# Antibody contacts on a bacterial DUF2004 protein

This site on a bacterial DUF2004 domain-containing protein mixes acidic and basic side chains with exposed backbone and small nonpolar patches. An antibody that covers it has to compensate for the water it strips from those polar groups while fitting around both strands and loops.

Target sequence: MNYLLNKEDFILYESKYVSTYEFDDENINVTIYKDDFTQEEIDFINKLINLYEKNLPKIALACVNSDTFKYCFPEETVESIIPKLGKPIFRRMRNTTLLIYTEHTIDNDHILDIEFEGLYEDIFDVGIDG

Starting antibody Fv: VH: EVQLVQSGAEVKKPGESLKISCKGSGYDFTRSFIGWVRQMPGKGLEWMGYIFPLKLGTRYSEKFKVQVTISADKSISTAYLQWSSLKASDTAMYYCARDDLLIFPHHVFDVWGQGTLVTVSS VL: DIVMTQTPLSLSVTPGQPASISCRSSQSLLTYSGVNLLHWYLQKPGQSPQLLIYEGKYRFSGVPDRFSGSGSGTDFTLKISRVEAEDVGVYYCMQSVELPLTFGQGTKVEIK

All structures and outcomes here are estimated by computation, not measured. Antibody residues carry H: or L: for the heavy or light chain and are numbered sequentially along each chain; target residues have no prefix. Each design is built on, and compared with, the best so far, called the working design.

## CDR-L2 and the CDR-H2 rim

Design 1 makes L:E55Y, replacing a glutamate that forms a salt bridge with Lys16 and both rests against and hydrogen-bonds to Tyr33. It ranks far worse. No reliable pose emerges, so the new contacts are unknown, but a bulky neutral ring is probably a poor substitute for a carboxylate beside a lysine.

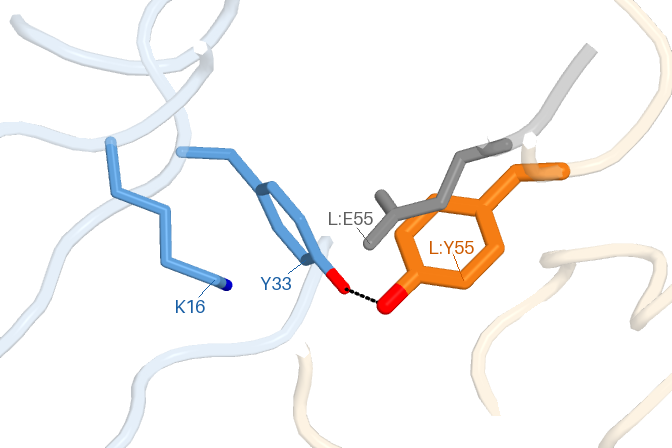
L:E55Y beside Lys16 and Tyr33, with the old side chain gray, the new one orange and target residues blue. The close-ups each come from a single predicted structure, whose polar contacts are dashed; only those that persist from model to model count as bonds in the text.

In design 2, L:S61N alters a serine whose backbone hydrogen-bonds to Glu14. Predicted binding is essentially unchanged, and the starting design stays. Asparagine keeps the bond, as one would expect of a main-chain interaction.

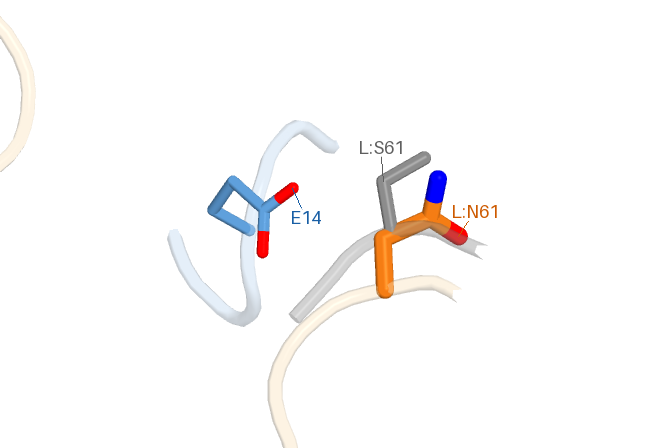
L:S61N next to Glu14.

Design 3 combines H:G57Y/L:Y54K. The glycine only grazes Asp109 and Gly130, while the framework tyrosine lies against Glu14 and hydrogen-bonds to Glu14 and Ser15. The pair is computed to be unfavorable. H:Tyr57 reaches Asp109, His110 and Asp129, and L:Lys54 adds a salt bridge to Glu14, but other heavy-chain contacts with Asp129, Thr102 and Ile100 disappear. Those losses may outweigh the gains.

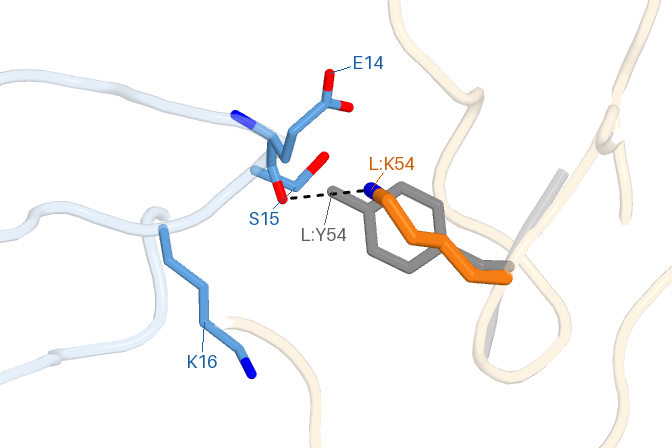
L:Y54K with Glu14, Ser15 and Lys16.

Design 4, H:G57A/H:H107L, changes the same glycine and a histidine that hydrogen-bonds to Asp129. The modelled interface improves, and this becomes the working design. H:Ala57 settles against Asp109, while H:Leu107 has no lasting target contact. A methyl group may fill a small gap, though the two substitutions cannot be judged separately.

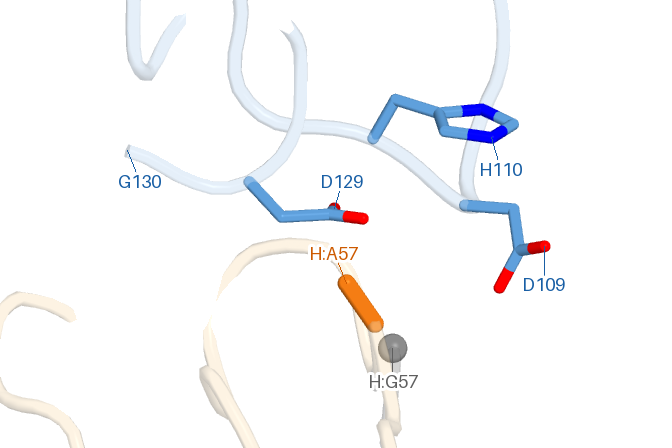
H:G57A among Asp109, His110, Asp129 and Gly130.

Design 5 introduces L:K57T at a lysine that pairs with Asp35 but also sits near the positive Arg94. Predicted binding is improved, and the substitution is kept. Threonine makes no persistent contact with the target, suggesting that the repulsion costs more than the salt bridge provides.

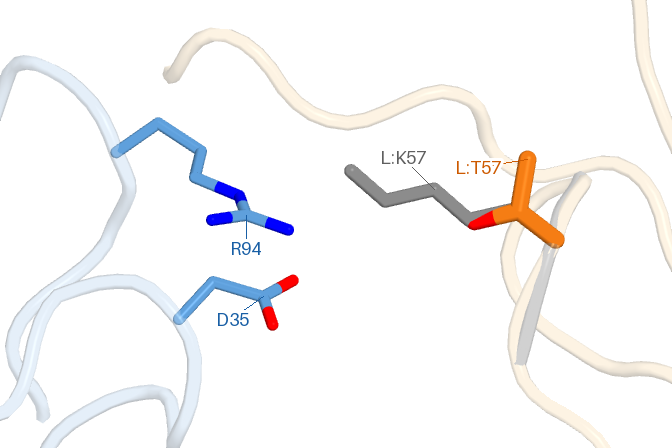
L:K57T near Asp35 and Arg94.

## The surface around Glu14 and Tyr33

Design 6 carries H:I103N/L:S61L. The isoleucine lies against Tyr13 and Glu14 and bonds through its backbone to Lys16; the serine has its backbone bond to Glu14. This is expected to be a weaker binder. H:Asn103 merely brushes Lys16 and Arg91, and L:Leu61 hardly reaches Glu14. Lost nonpolar packing and lost backbone bonds could both contribute.

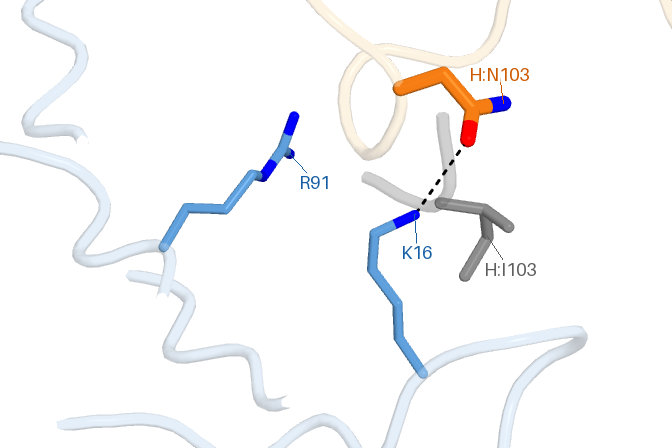
H:I103N near Lys16 and Arg91, with the old binder superimposed on the new pose.

In design 7, L:Y58R replaces a tyrosine that nestles among Ser15, Tyr33, Lys34 and Asp35 and hydrogen-bonds to Asp35 and Arg94. Predicted binding is sharply reduced. Arginine retains Tyr33 and forms a salt bridge with Asp35, but gives up the rest, and CDR-L1 loses backbone bonds to Arg94 and Asn95. A charge pair apparently cannot replace the ring's broad fit.

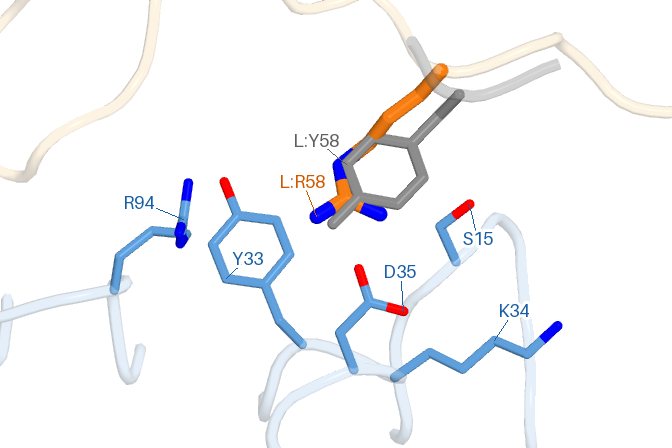
L:Y58R with Ser15, Tyr33, Lys34, Asp35 and Arg94.

Design 8 makes L:S61R at the serine that is backbone-bonded to Glu14. It ranks about the same and is not carried forward. Arginine trades that bond for packing and a salt bridge with Glu14, perhaps an even exchange once the cost of ordering a long side chain is paid.

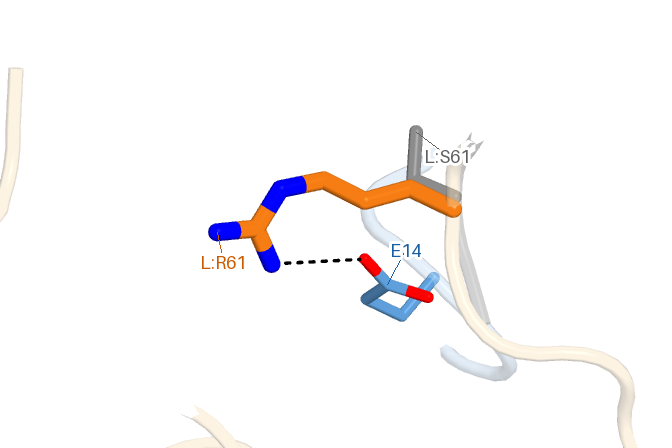
L:S61R beside Glu14.

## The heavy-chain patch around Ile111

Design 9 puts H:F33E where a phenylalanine leans on Ile111. The modelled interface deteriorates. Glutamate scarcely meets Ile111, and the contacts of H:Leu54 with Thr102 and H:Leu101 with Ile100 lapse. This largely nonpolar patch probably offers a carboxylate little in return for its lost water.

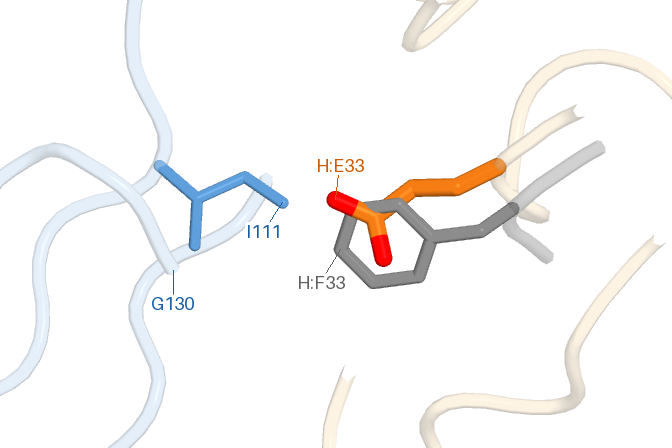
H:F33E near Ile111 and Gly130.

Design 10, H:R31N/L:G34Y, changes an arginine salt-bridged to Glu103 and a glycine at the fringe of Arg94 and Asn95. It ranks worse. H:Asn31 loses the bridge and only skims Thr102. L:Tyr34 lies against Arg94 and Asn95, but nearby L:Tyr32 loses its hold on Asn95 and Thr96. Either the missing charge pair or a disturbed CDR-L1 could be responsible.

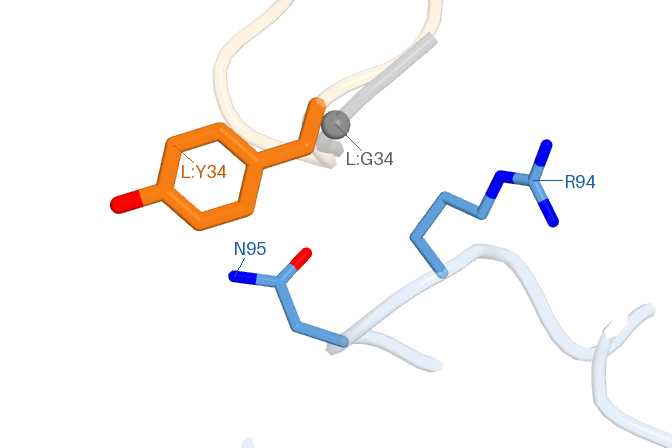
L:G34Y alongside Arg94 and Asn95.

Design 11 brings in H:R59Y/H:D100L. The arginine hydrogen-bonds to the Asp109 backbone, and the aspartate makes only glancing contact with Tyr13. The change is computed to be strongly unfavorable. H:Tyr59 finds no stable partner, H:Leu100 remains marginal, and H:Ile103 comes away from Glu14. These contacts do not fully explain so large a drop; the aspartate might help shape CDR-H3.

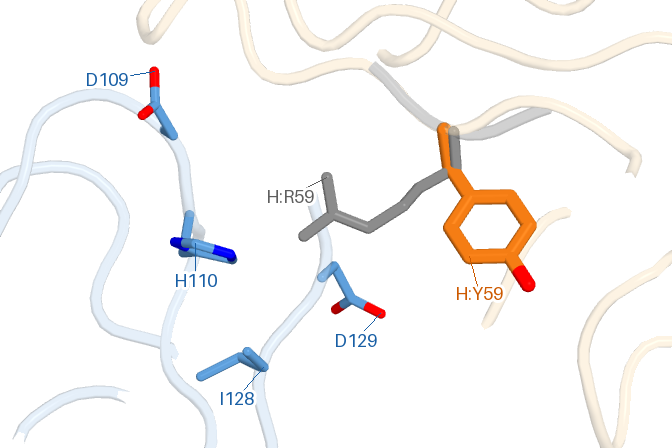
H:R59Y with Asp109, His110, Ile128 and Asp129.

In design 12, H:Y50F/L:Y58D replaces a heavy-chain tyrosine that now has no regular target contact and the light-chain tyrosine spanning Ser15, Tyr33, Lys34, Asp35 and Arg94. Predicted binding is reduced. H:Phe50 just grazes Asp129, and L:Asp58 has only faint contact with Ser15 and Arg94. Taken with design 7, this points to the missing light-chain ring as the likely cause.

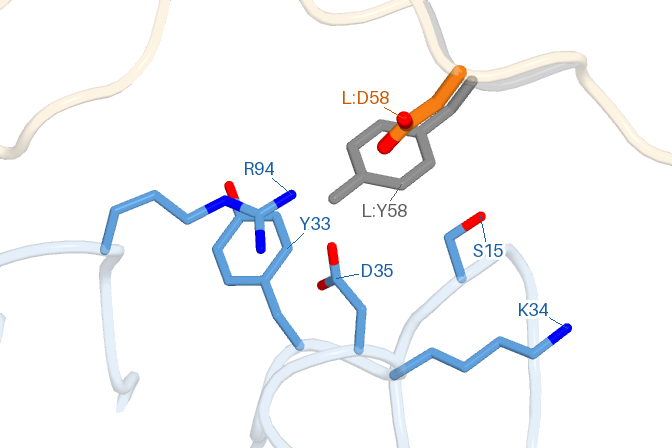
L:Y58D among Ser15, Tyr33, Lys34, Asp35 and Arg94.

Design 13 is H:F52Y/H:I103W. The phenylalanine covers Thr102 and Ile111, and the isoleucine contacts Tyr13, Glu14 and Lys16. A weaker binder is expected. H:Tyr52 keeps the same partners, whereas H:Trp103 retains only Glu14, and the neighboring CDR-H3 leucines leave Ile100 and Asn29. Although CDR-H2 gains polar contacts, the indole may be too large for CDR-H3 to seat well.

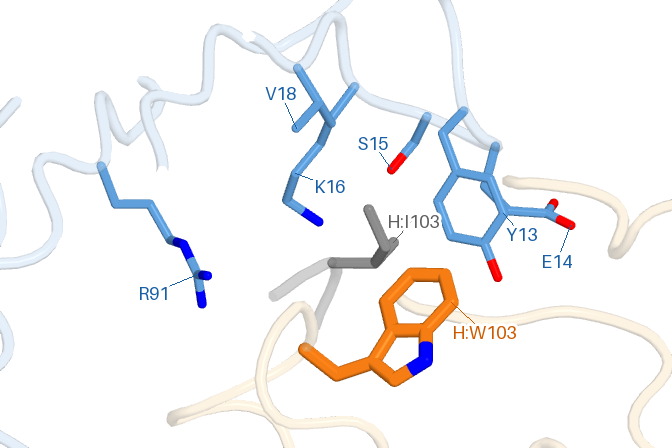
H:I103W with Tyr13, Glu14, Ser15, Lys16, Val18 and Arg91.

## CDR-H3 and neighboring loops

Design 14 makes H:L107Q at a leucine with no sustained target contact. It ranks better and becomes the working design. Glutamine also stays clear of the target, but H:Arg59 now rests against Asp129 and the H:Pro105 backbone bonds to Arg91. The benefit seems indirect, possibly through the way the loop sits.

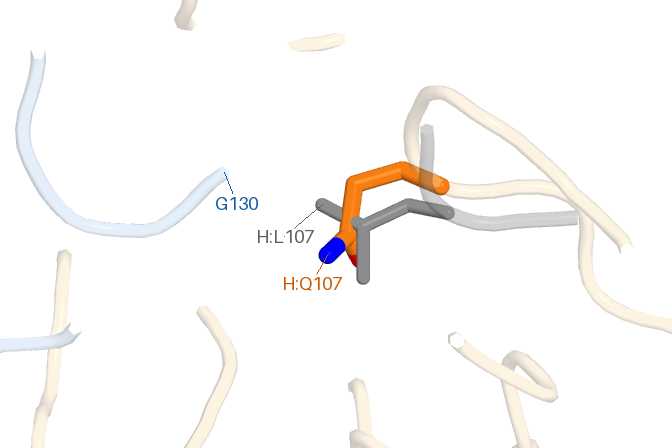
H:L107Q near Gly130.

Design 15 adds hydroxyl groups through H:F104Y/H:F109Y. H:Phe104 bonds to Arg91 through its backbone, while H:Phe109 does not consistently engage the target. The pair is computed to be favorable, and both are kept. H:Tyr104 preserves the bond, H:Tyr109 gains no target partner, and L:Tyr54 loses a hydrogen bond to Ser15. The contacts leave the gain unexplained.

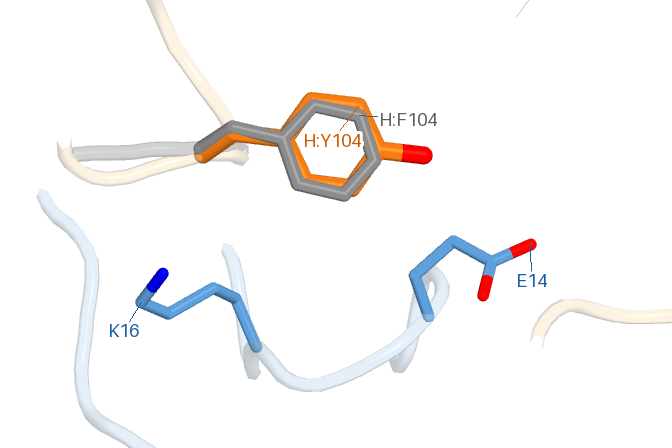
H:F104Y with Glu14 and Lys16.

In design 16, H:I103Y/L:S61K replaces the isoleucine, now set against Tyr13, Glu14 and Lys16, and the serine bonded to Glu14. The modelled interface deteriorates. H:Tyr103 keeps the backbone bond to Lys16, but its ring meets Tyr13 and Val18, and L:Lys61 touches Glu14 without the hydrogen bond. Since L:Ser61 tolerates asparagine and arginine, the altered fit in CDR-H3 is the likelier cause.

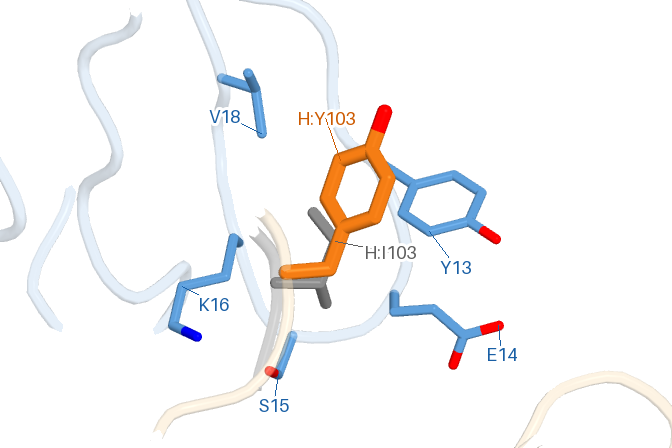
H:I103Y among Tyr13, Glu14, Ser15, Lys16 and Val18.

Design 17, H:F33I/L:F60R, exchanges phenylalanines that rest on Ile111 and Glu14, respectively. It ranks far worse. L:Arg60 forms a salt bridge with Glu14, but H:Ile33 hardly reaches Ile111, and contacts elsewhere with Thr102, His110 and Tyr33 are lost. As in design 9, a smaller side chain seems unable to stand in for H:Phe33, although the light-chain substitution may share the blame.

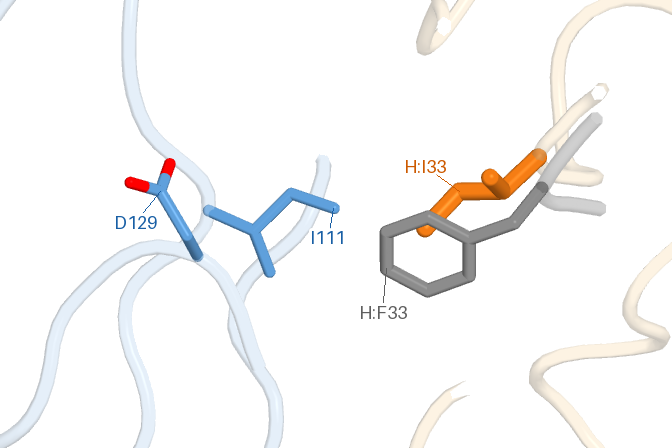
H:F33I near Ile111 and Asp129.

## The whole interface

The best overall is design 15, which ranks far better than the start and differs from it by H:G57A/H:F104Y/H:H107Q/H:F109Y/L:K57T. Its interface is predicted with confidence.

Final sequence: VH: EVQLVQSGAEVKKPGESLKISCKGSGYDFTRSFIGWVRQMPGKGLEWMGYIFPLKLATRYSEKFKVQVTISADKSISTAYLQWSSLKASDTAMYYCARDDLLIYPHQVYDVWGQGTLVTVSS VL: DIVMTQTPLSLSVTPGQPASISCRSSQSLLTYSGVNLLHWYLQKPGQSPQLLIYEGTYRFSGVPDRFSGSGSGTDFTLKISRVEAEDVGVYYCMQSVELPLTFGQGTKVEIK

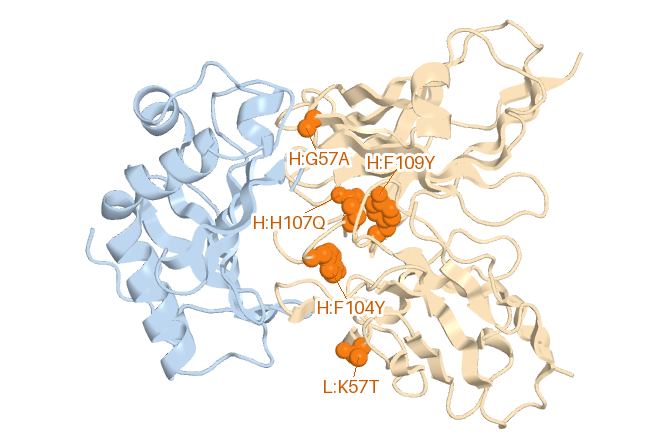
The final complex, with the target pale blue, the binder pale orange and side chains that differ from the start as orange spheres.

## What this target wants from a binder

On the light chain, the predictions favor an acid at L:Glu55, near Lys16 and Tyr33, and the ring and hydroxyl of L:Tyr58 beside Asp35 and Arg94. Between them, neutral L:Thr57 is preferred to a lysine close to Arg94. L:Tyr32 and L:Ser33 hold the loop around Asn95, while L:Ser61 accepts asparagine or arginine without benefit.

On the heavy chain, they favor aromatic H:Phe33 against Ile111, with the CDR-H3 backbone bonded to Arg91 and glutamine over leucine at H:Gln107. Evidence from paired substitutions, which is less certain, supports a medium-sized nonpolar side chain at H:Ile103, a small one at H:Ala57, and the tyrosines H:Tyr104 and H:Tyr109. It also supports keeping H:Arg31 and H:Arg59 opposite Glu103 and Asp129.

The predictions argue against placing a charge on the Ile111 patch, trading a well-seated aromatic ring for a salt bridge, or adding bulk that gains local contacts while its neighbors lose theirs.